Designing a minibinder against cytochrome c-L

The target is bacterial cytochrome c-L: MTLKTIFLAGGAALAFTFAAAAQMQFSHTVEGTPLDLSFAPEEGRDTEAVKAFLQTGVNQYNEQPDALKEGEELYLTACSGCHGHVAEGKLGPGLNDSYWTYPKNETDKGLFETIYGGAQGMMGPQYGHLNLDEMLKVMAWTRHLFTGDPSEAVWLTREQRQSFKPYGSEGG

The starting binder has this sequence: SKEELKKMSKEELALYREMKKQKKKNPMFKNEFRAIFLYELMEFIMENPGLSKKEIKELKKEFDDMIDEIFDLVKDVEN

Predicted complex (target, then binder):
């Protein structure tokens, strides 16, 4: 029995059953404790994008022009002071390359956990400043700012990576 | 293939049919399926700080190969 056959039979059943039966559980990036999403503002928690994300971990706003426009404004207000104007790093780490202090942040679920619940140091929880829908938009803008080799952008599928243009490349 | 389908257990065949239904119903299903397991991979990497950059790159590639092969298996069956 190959690893692929075992993965198909066992892993797929677990993932499908889990996703169909329950909303995903989110964990604090540093402490590993459950995050309480009821602390977020009531506005923006019932959008289609938020409902889908809470079920599946997929951010529907990734590379969507209207969402990216709002995400840029939110990023410049909420994040750029510490992470730089194009996420190049400043007081906080860069978010536009393949290096992540917390590897799970290469997934949208992990990035959300870190933004919502905060991390160490000056990166406090953002649930007091952004609603859930706004967090997804700022995350999408952060992903849009990636400057590295598209083959390293694991938050995108292979198909998505084929069309992704690193930020700041000629004509984008 | 039809030969692979005939070798599947009753439980494997039921899972295969459900995945085919979900894929047809939801064009984002592969991406949603992938996202669940990608998080598990990245947590594994986080828990194993001794992994080199080369090993991490290989794990990421193997992960995507596995996802593609699972969904190729689902695609190979006649309509």
């Amino acid at each position: 029995m190959t690893l692929k056959t075992i993965f198909l039979a066992g892993g797929a059943a677990l993932a499908f059953t889990f996703a169909a039966a329950a909303q995903m559980q989110f964990s604090h990036t540093v402490e590993g404790t459950p995050l309480d999403l009821s602390f977020a503002p009531e506005e923006g928690r019932d959008t289609e994008a938020v409902k889908a994300f809470l079920q599946t971990g997929v951010n529907q706003y990734n590379e969507q022009p209207d969402a990216l426009k709002e995400g840029e404004e939110l990023y410049l207000t909420a994040c750029s002071g510490c992470h730089g104007h194009v996420a190049e790093g400043k007081l906080g780490p860069g978010l536009n390359d393949s290096y992540w202090t917390y590897p799970k942040n290469e997934t949208d679920k992990g990035l959300f956990e870190t933004i919502y619940g905060g991390a160490q140091g000056m990166m406090g929880p953002q649930y007091g400043h952004l609603n859930l829908d706004e967090m997804l938009k700022v995350m999408a803008w952060t992903r849009h700012l990636f400057t590295g080799d598209p083959s390293e952008a694991v938050w995108l599928t292979r198909e998505q990576r084929q069309s992704f243009k690193p930020y700041g490349s000629e004509g984008g | 293939s039809k030969e692979e389908l005939k070798k599947m257990s009753k439980e494997e065949l039921a899972l295969y049919r459900e995945m085919k239904k979900q894929k047809k119903k939801n064009p984002m299903f592969k991406n949603e399926f992938r996202a669940i397991f990608l998080y598990e991979l990245m947590e594994f990497i986080m828990e194993n700080p001794g992994l080199s950059k080369k090993e991490i790159k290989e794990l990421k590639k193997e992960f995507d190969d596995m996802i593609d092969e699972i969904f190729d298996l689902v695609k190979d069956v006649e309509n």

All structures and binding outcomes here are computational predictions, and none has been measured.

1. What does Y39W + D65E do to the starting binder? It is predicted to bind far worse, with no reliable placement on the target. Originally, Y39 in binder helix 3 lies against target K104, T107, K109 and G110 and hydrogen bonds to E113, while D65 in helix 4 forms a salt bridge with target R158. Tryptophan is bulkier and lacks the hydroxyl, and glutamate holds its charge farther out, so either could spoil the fit.

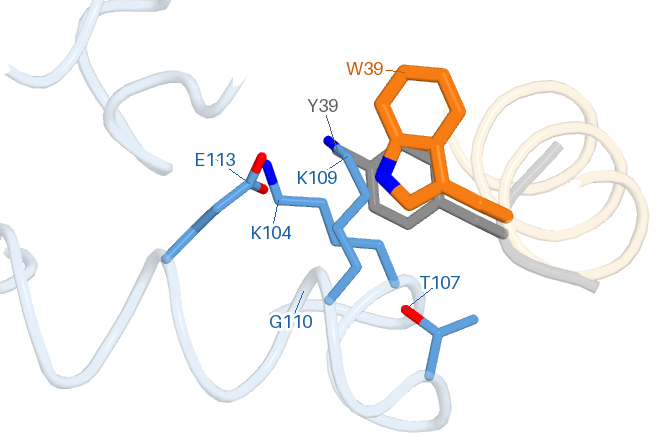
Y39W is shown near target K104, T107, K109, G110 and E113, with the old side chain gray, the new one orange and target residues blue. Each close-up shows one of several predicted models, with close polar atoms joined by dashes; a bond that most other predictions lack is treated as absent in the text.

2. How does I70L, in helix 4, compare with the start? It is predicted to be neutral. Leucine reaches target F7 and L8, where isoleucine has no consistent partner, but this added hydrophobic contact brings no clear gain. The starting design remains the running best.

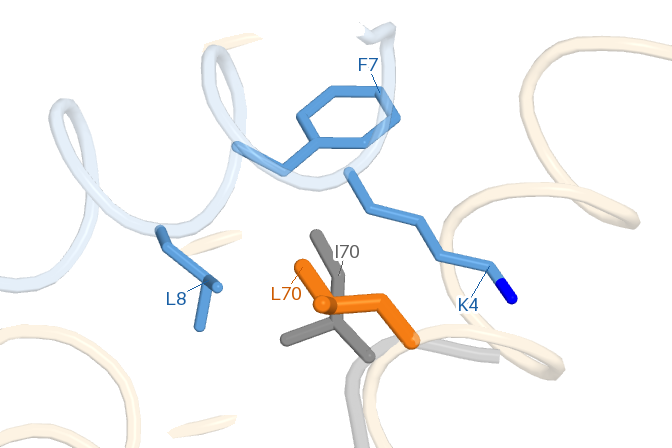
I70L is shown with target K4, F7 and L8.

3. What follows from E18F + M46L? The pair is computed to be highly unfavorable, and the binder finds no convincing position. Beforehand, E18 in binder helix 2 makes no lasting contact, and M46 in helix 3 rests on target Y102, P103 and K104. Trading a charge for an aromatic ring or a flexible chain for a branched one could be responsible, but the contacts do not say which.

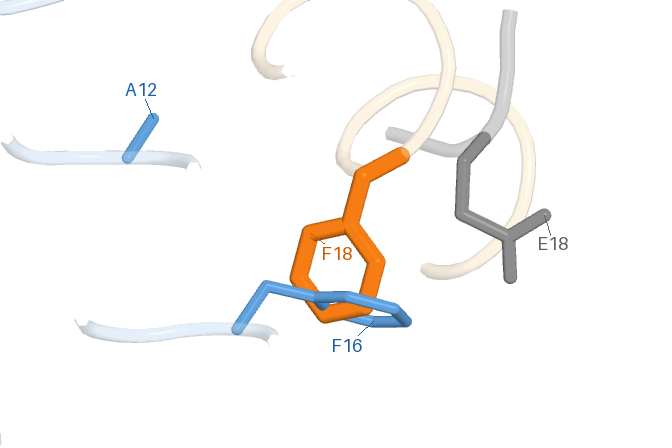
E18F, overlaid on the earlier pose, appears with target A12 and F16.

4. How does the binder respond to M42N in helix 3? The modelled interaction gets much weaker, and the docking becomes uncertain. Methionine spans target P103, K104, E106 and T107. Short, polar asparagine probably cannot cover the nonpolar parts of that surface.

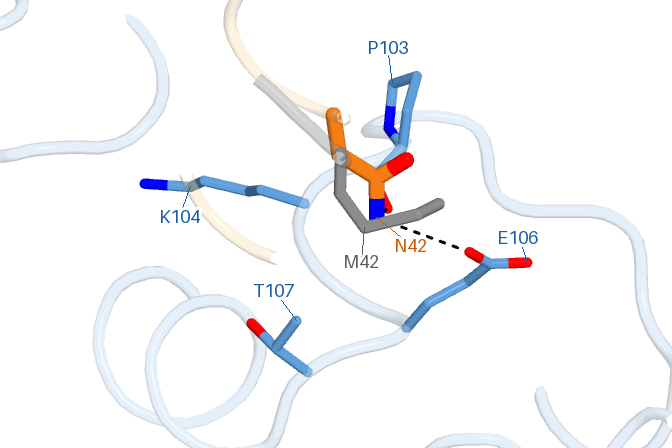
M42N is shown with target P103, K104, E106 and T107.

5. What happens with E32K + F37T, both in helix 3? This variant is predicted to bind better and becomes the running best. Binder E32 touches target T56 and V58, whereas K32 keeps T56 and hydrogen bonds to the backbone of A19, A21 and Q55. Lysine can donate hydrogen bonds to carbonyl oxygens, which glutamate ordinarily cannot. Binder position 37 moves from target A12 to F7, and the pose shifts, bringing binder L15 and M19 onto target F16. This variant cannot apportion the credit between its changes.

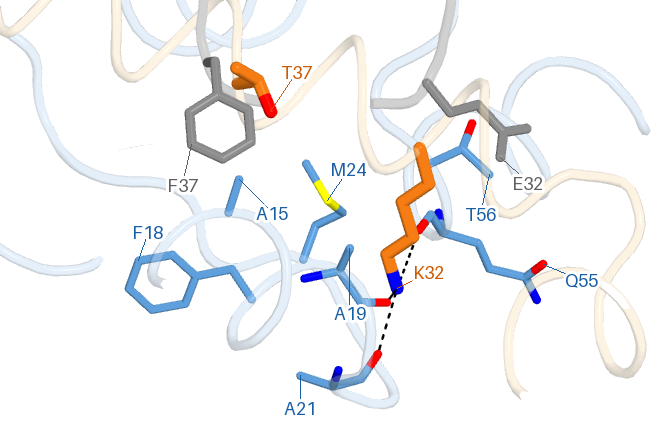
E32K + F37T is shown with target A15, F18, A19, A21, M24, Q55 and T56.

6. What is the effect of F44H + D64P? It is predicted to destabilize the complex severely, leaving no dependable binding mode. In the running best, binder F44 sits against target L3 and F7, and D64 pairs with target R161. Histidine is more polar than that greasy patch would seem to suit, while proline removes the charge and may kink helix 4.

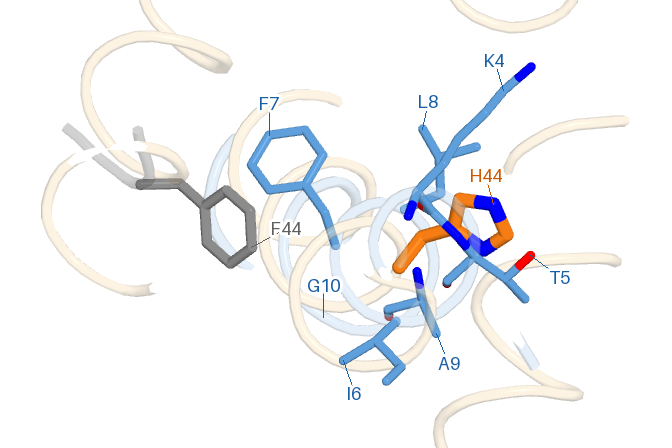
F44H, overlaid on the earlier pose, appears with target residues K4 through G10.

7. Where does M28N + A35S, in helix 3, lead? The modelled interaction gets stronger, and both changes are carried forward. Binder N28 touches target T56 just as methionine does. S35 retains alanine's contact with target G57 and adds a hydrogen bond to the T56 backbone, plausibly because a small hydroxyl fits close to this loop. The pose also moves, bringing binder E18 against target L14, T17 and F18, so the new bond is only one possible cause.

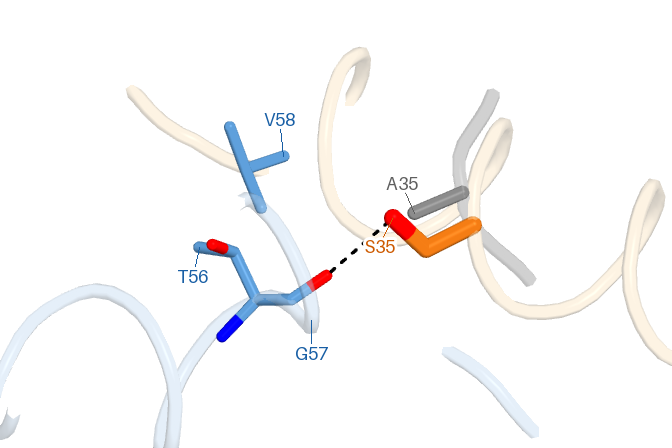
A35S is shown with target T56, G57 and V58.

8. How does S35F + Y39S fare? It is predicted to be strongly deleterious, and no trustworthy arrangement emerges. Phenylalanine cannot make binder S35's hydrogen bond to target T56 and may crowd G57. Serine at binder position 39 is probably too short to replace tyrosine's packing or reach target E113. Either change could account for the result.

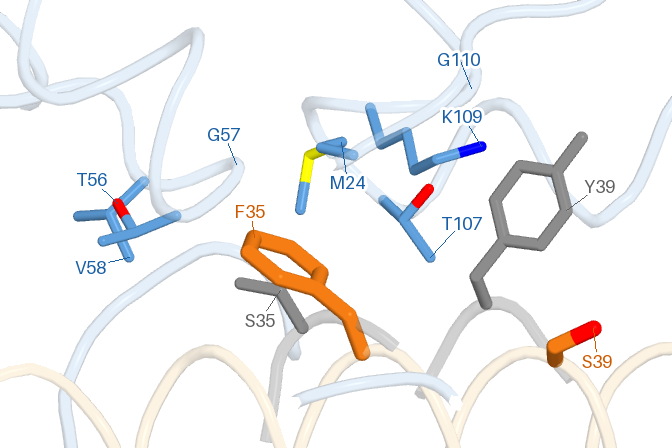
S35F + Y39S, overlaid on the earlier pose, appears with target M24, T56, G57, V58, T107, K109 and G110.

9. What does K32E, restoring the original residue, do? The reversal is computed to be unfavorable. In the running best, binder K32 hydrogen bonds to the backbone of target A20 and A22 and lies against A20, M24 and T56. Glutamate touches F16 and T56 without those bonds, and the pose shifts. This single change supports a contribution from lysine itself, probably as a hydrogen bond donor, so K32 stays.

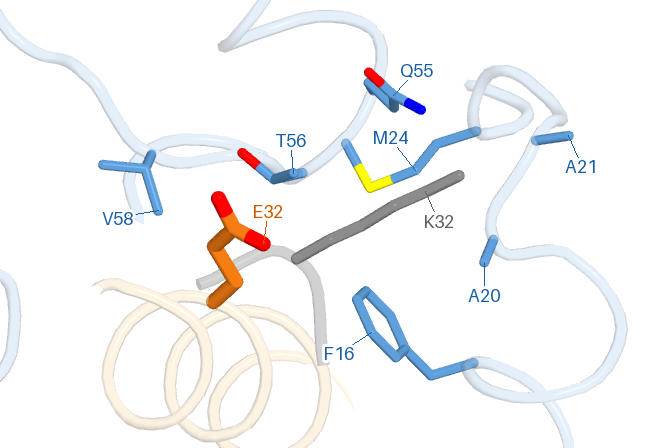
K32E is shown with target F16, A20, A21, M24, Q55, T56 and V58.

10. What comes of Y39R on its own? The binder is predicted to bind much worse. Arginine forms a salt bridge with target E113, but loses tyrosine's packing on K109 and G110 and puts a positive charge near K104 and K109. Binder M42 also leaves target P103. Repulsion and lost packing likely outweigh the new ion pair.

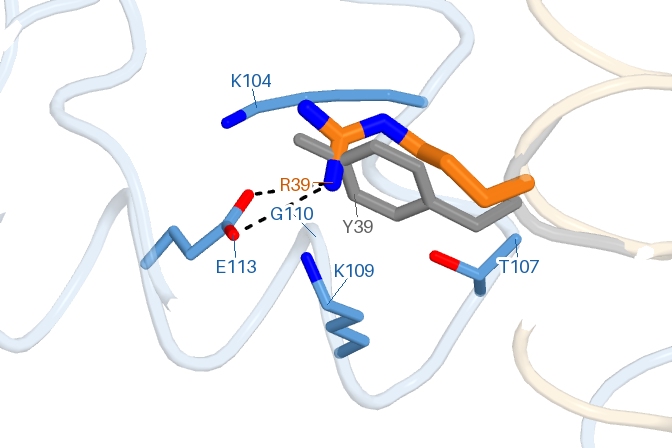
Y39R is shown with target K104, T107, K109, G110 and E113.

11. What is the result of K32Q + S35H? The modelled interaction gets far weaker. Binder Q32 keeps only target T56, H35 moves from G57 to V58, and the pose shifts. Both positions lose their hydrogen bonds to the target backbone. Polarity alone seems insufficient here, perhaps because glutamine lacks lysine's reach and charge and histidine needs more room than serine.

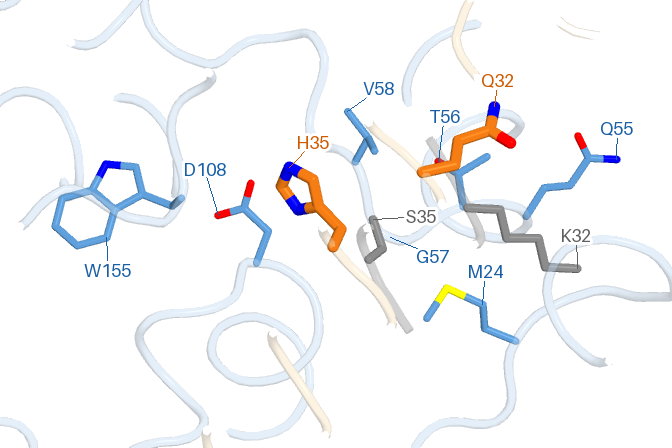
K32Q + S35H is shown with target M24, Q55, T56, G57, V58, D108 and W155.

12. How does the complex take F33Y + K60R? The pair is predicted to destabilize it greatly, and the binder's position becomes unreliable. In the running best, binder F33 lies on target F16, T17 and A20, while K60 forms salt bridges with target E106 and E152 and touches V154. Tyrosine's hydroxyl may sit poorly on a largely nonpolar surface, or arginine's broader tip may not fit between the acids.

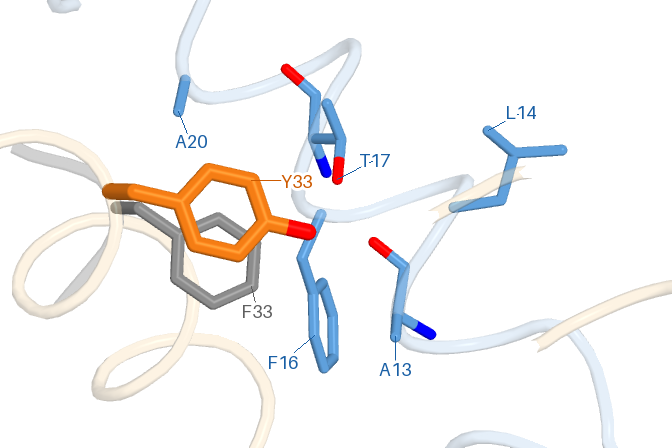
F33Y, overlaid on the earlier pose, appears with target A13, L14, F16, T17 and A20.

13. What about F33N + K60V at the same positions? This too is computed to be very unfavorable, without a credible docked structure. Asparagine removes the binder's aromatic ring from beside target F16, and valine cannot pair with target E106 or E152. Since both positions again change together, their separate importance remains unknown.

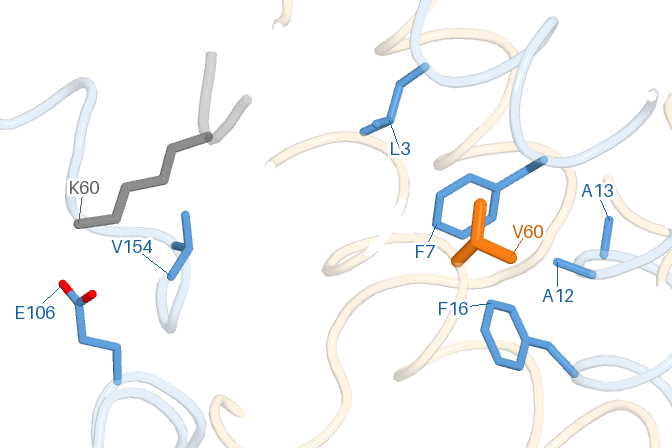
K60V, overlaid on the earlier pose, appears with target L3, F7, A12, A13, F16, E106 and V154.

14. What does Q22Y do in helix 2? It is predicted to be deleterious. Glutamine touches target A21, whereas tyrosine touches A20. Binder M19 gains contact with target F16, but binder E18 leaves L14, T17 and F18. The larger ring may alter how the helices meet, though these exchanges do not clearly explain the decline.

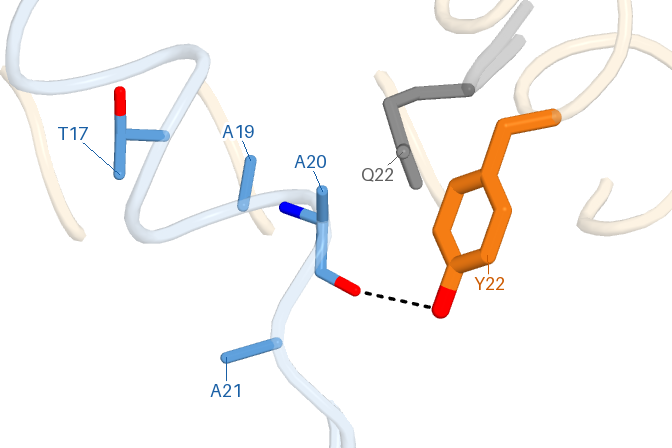
Q22Y is shown with target T17, A19, A20 and A21.

15. How does M46E, in helix 3, turn out? It is predicted to be beneficial and joins the running best. Methionine touches target Y102 and P103, while glutamate keeps only P103. Elsewhere, binder L15 settles on target A12 and F16, and binder E18 exchanges L14, T17 and F18 for F16. With no new salt bridge at position 46, the local contacts leave the gain unexplained.

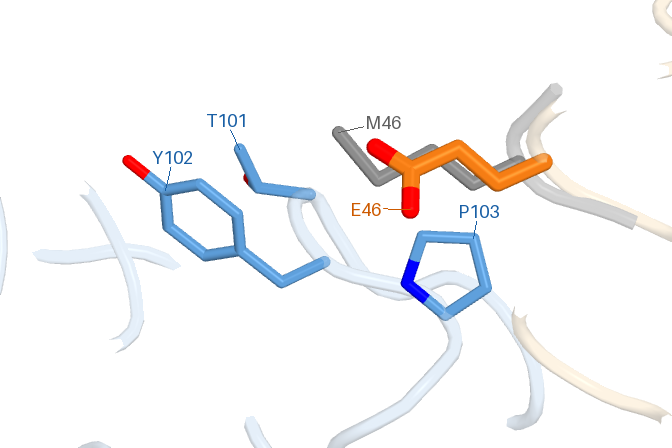
M46E is shown with target T101, Y102 and P103.

16. What happens with E12M + D65T? The predicted effect is neutral, and the running best stands. Binder E12 only grazes target L8, and M12 finds no stable partner. Binder T65 gives up the salt bridge with target R158, and binder D64 loses its backbone hydrogen bond to that residue. These links appear dispensable, at least in this combination.

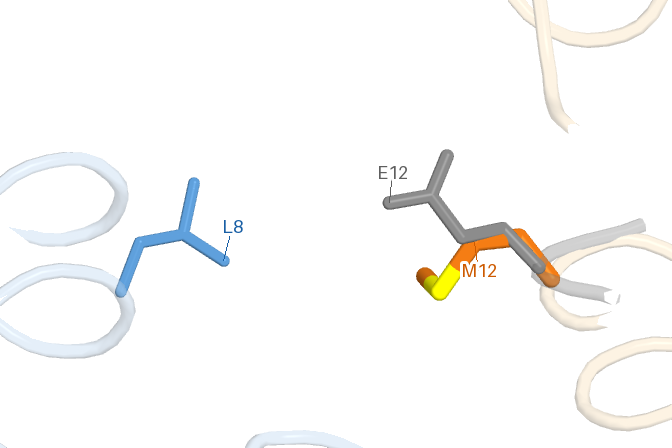
E12M is shown with target L8.

The overall best is variant 15, which carries M28N + E32K + A35S + F37T + M46E and is predicted to bind far better than the start, with a confidently modelled interface: SKEELKKMSKEELALYREMKKQKKKNPNFKNKFRSITLYELMEFIEENPGLSKKEIKELKKEFDDMIDEIFDLVKDVEN

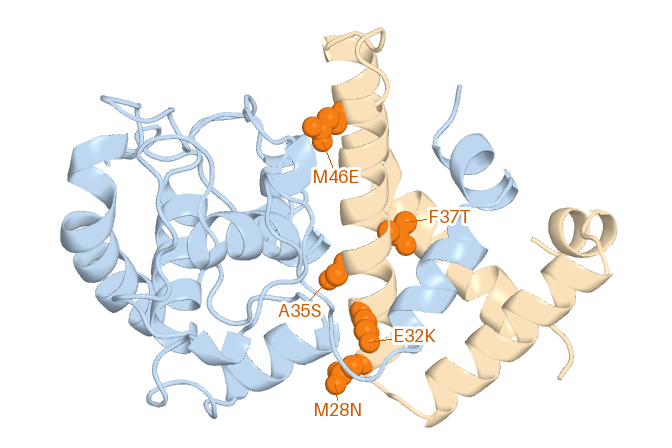
The final complex has the target in pale blue, the binder in pale orange and side chains that differ from the start as orange spheres.

What does this target want from a binder? The predictions favor a helix 3 that combines packing with hydrogen bonds to the target backbone. The clearest evidence, from single changes, supports binder K32 as a long, charged donor near target A19 to A22, Y39 as an uncharged ring that also bonds to target E113, and M42 as a long nonpolar chain across target P103, K104, E106 and T107. Glutamate is favored over methionine at binder position 46, for unclear reasons.

Paired changes give more tentative support to a small hydroxyl at binder position 35 beside target T56 and G57, phenylalanines at 33 and 44 against the target's hydrophobic first helix, and lysine at 60 between target E106 and E152. Binder N28 and T37 accompany predicted gains but are never tested alone.

The predictions argue against arginine at binder position 39, asparagine at 42, glutamate at 32 and tyrosine at 22, and less directly against bulk at 35 or proline at 64. An extra contact, as with I70L, or a new salt bridge, as with Y39R, does not by itself improve predicted binding.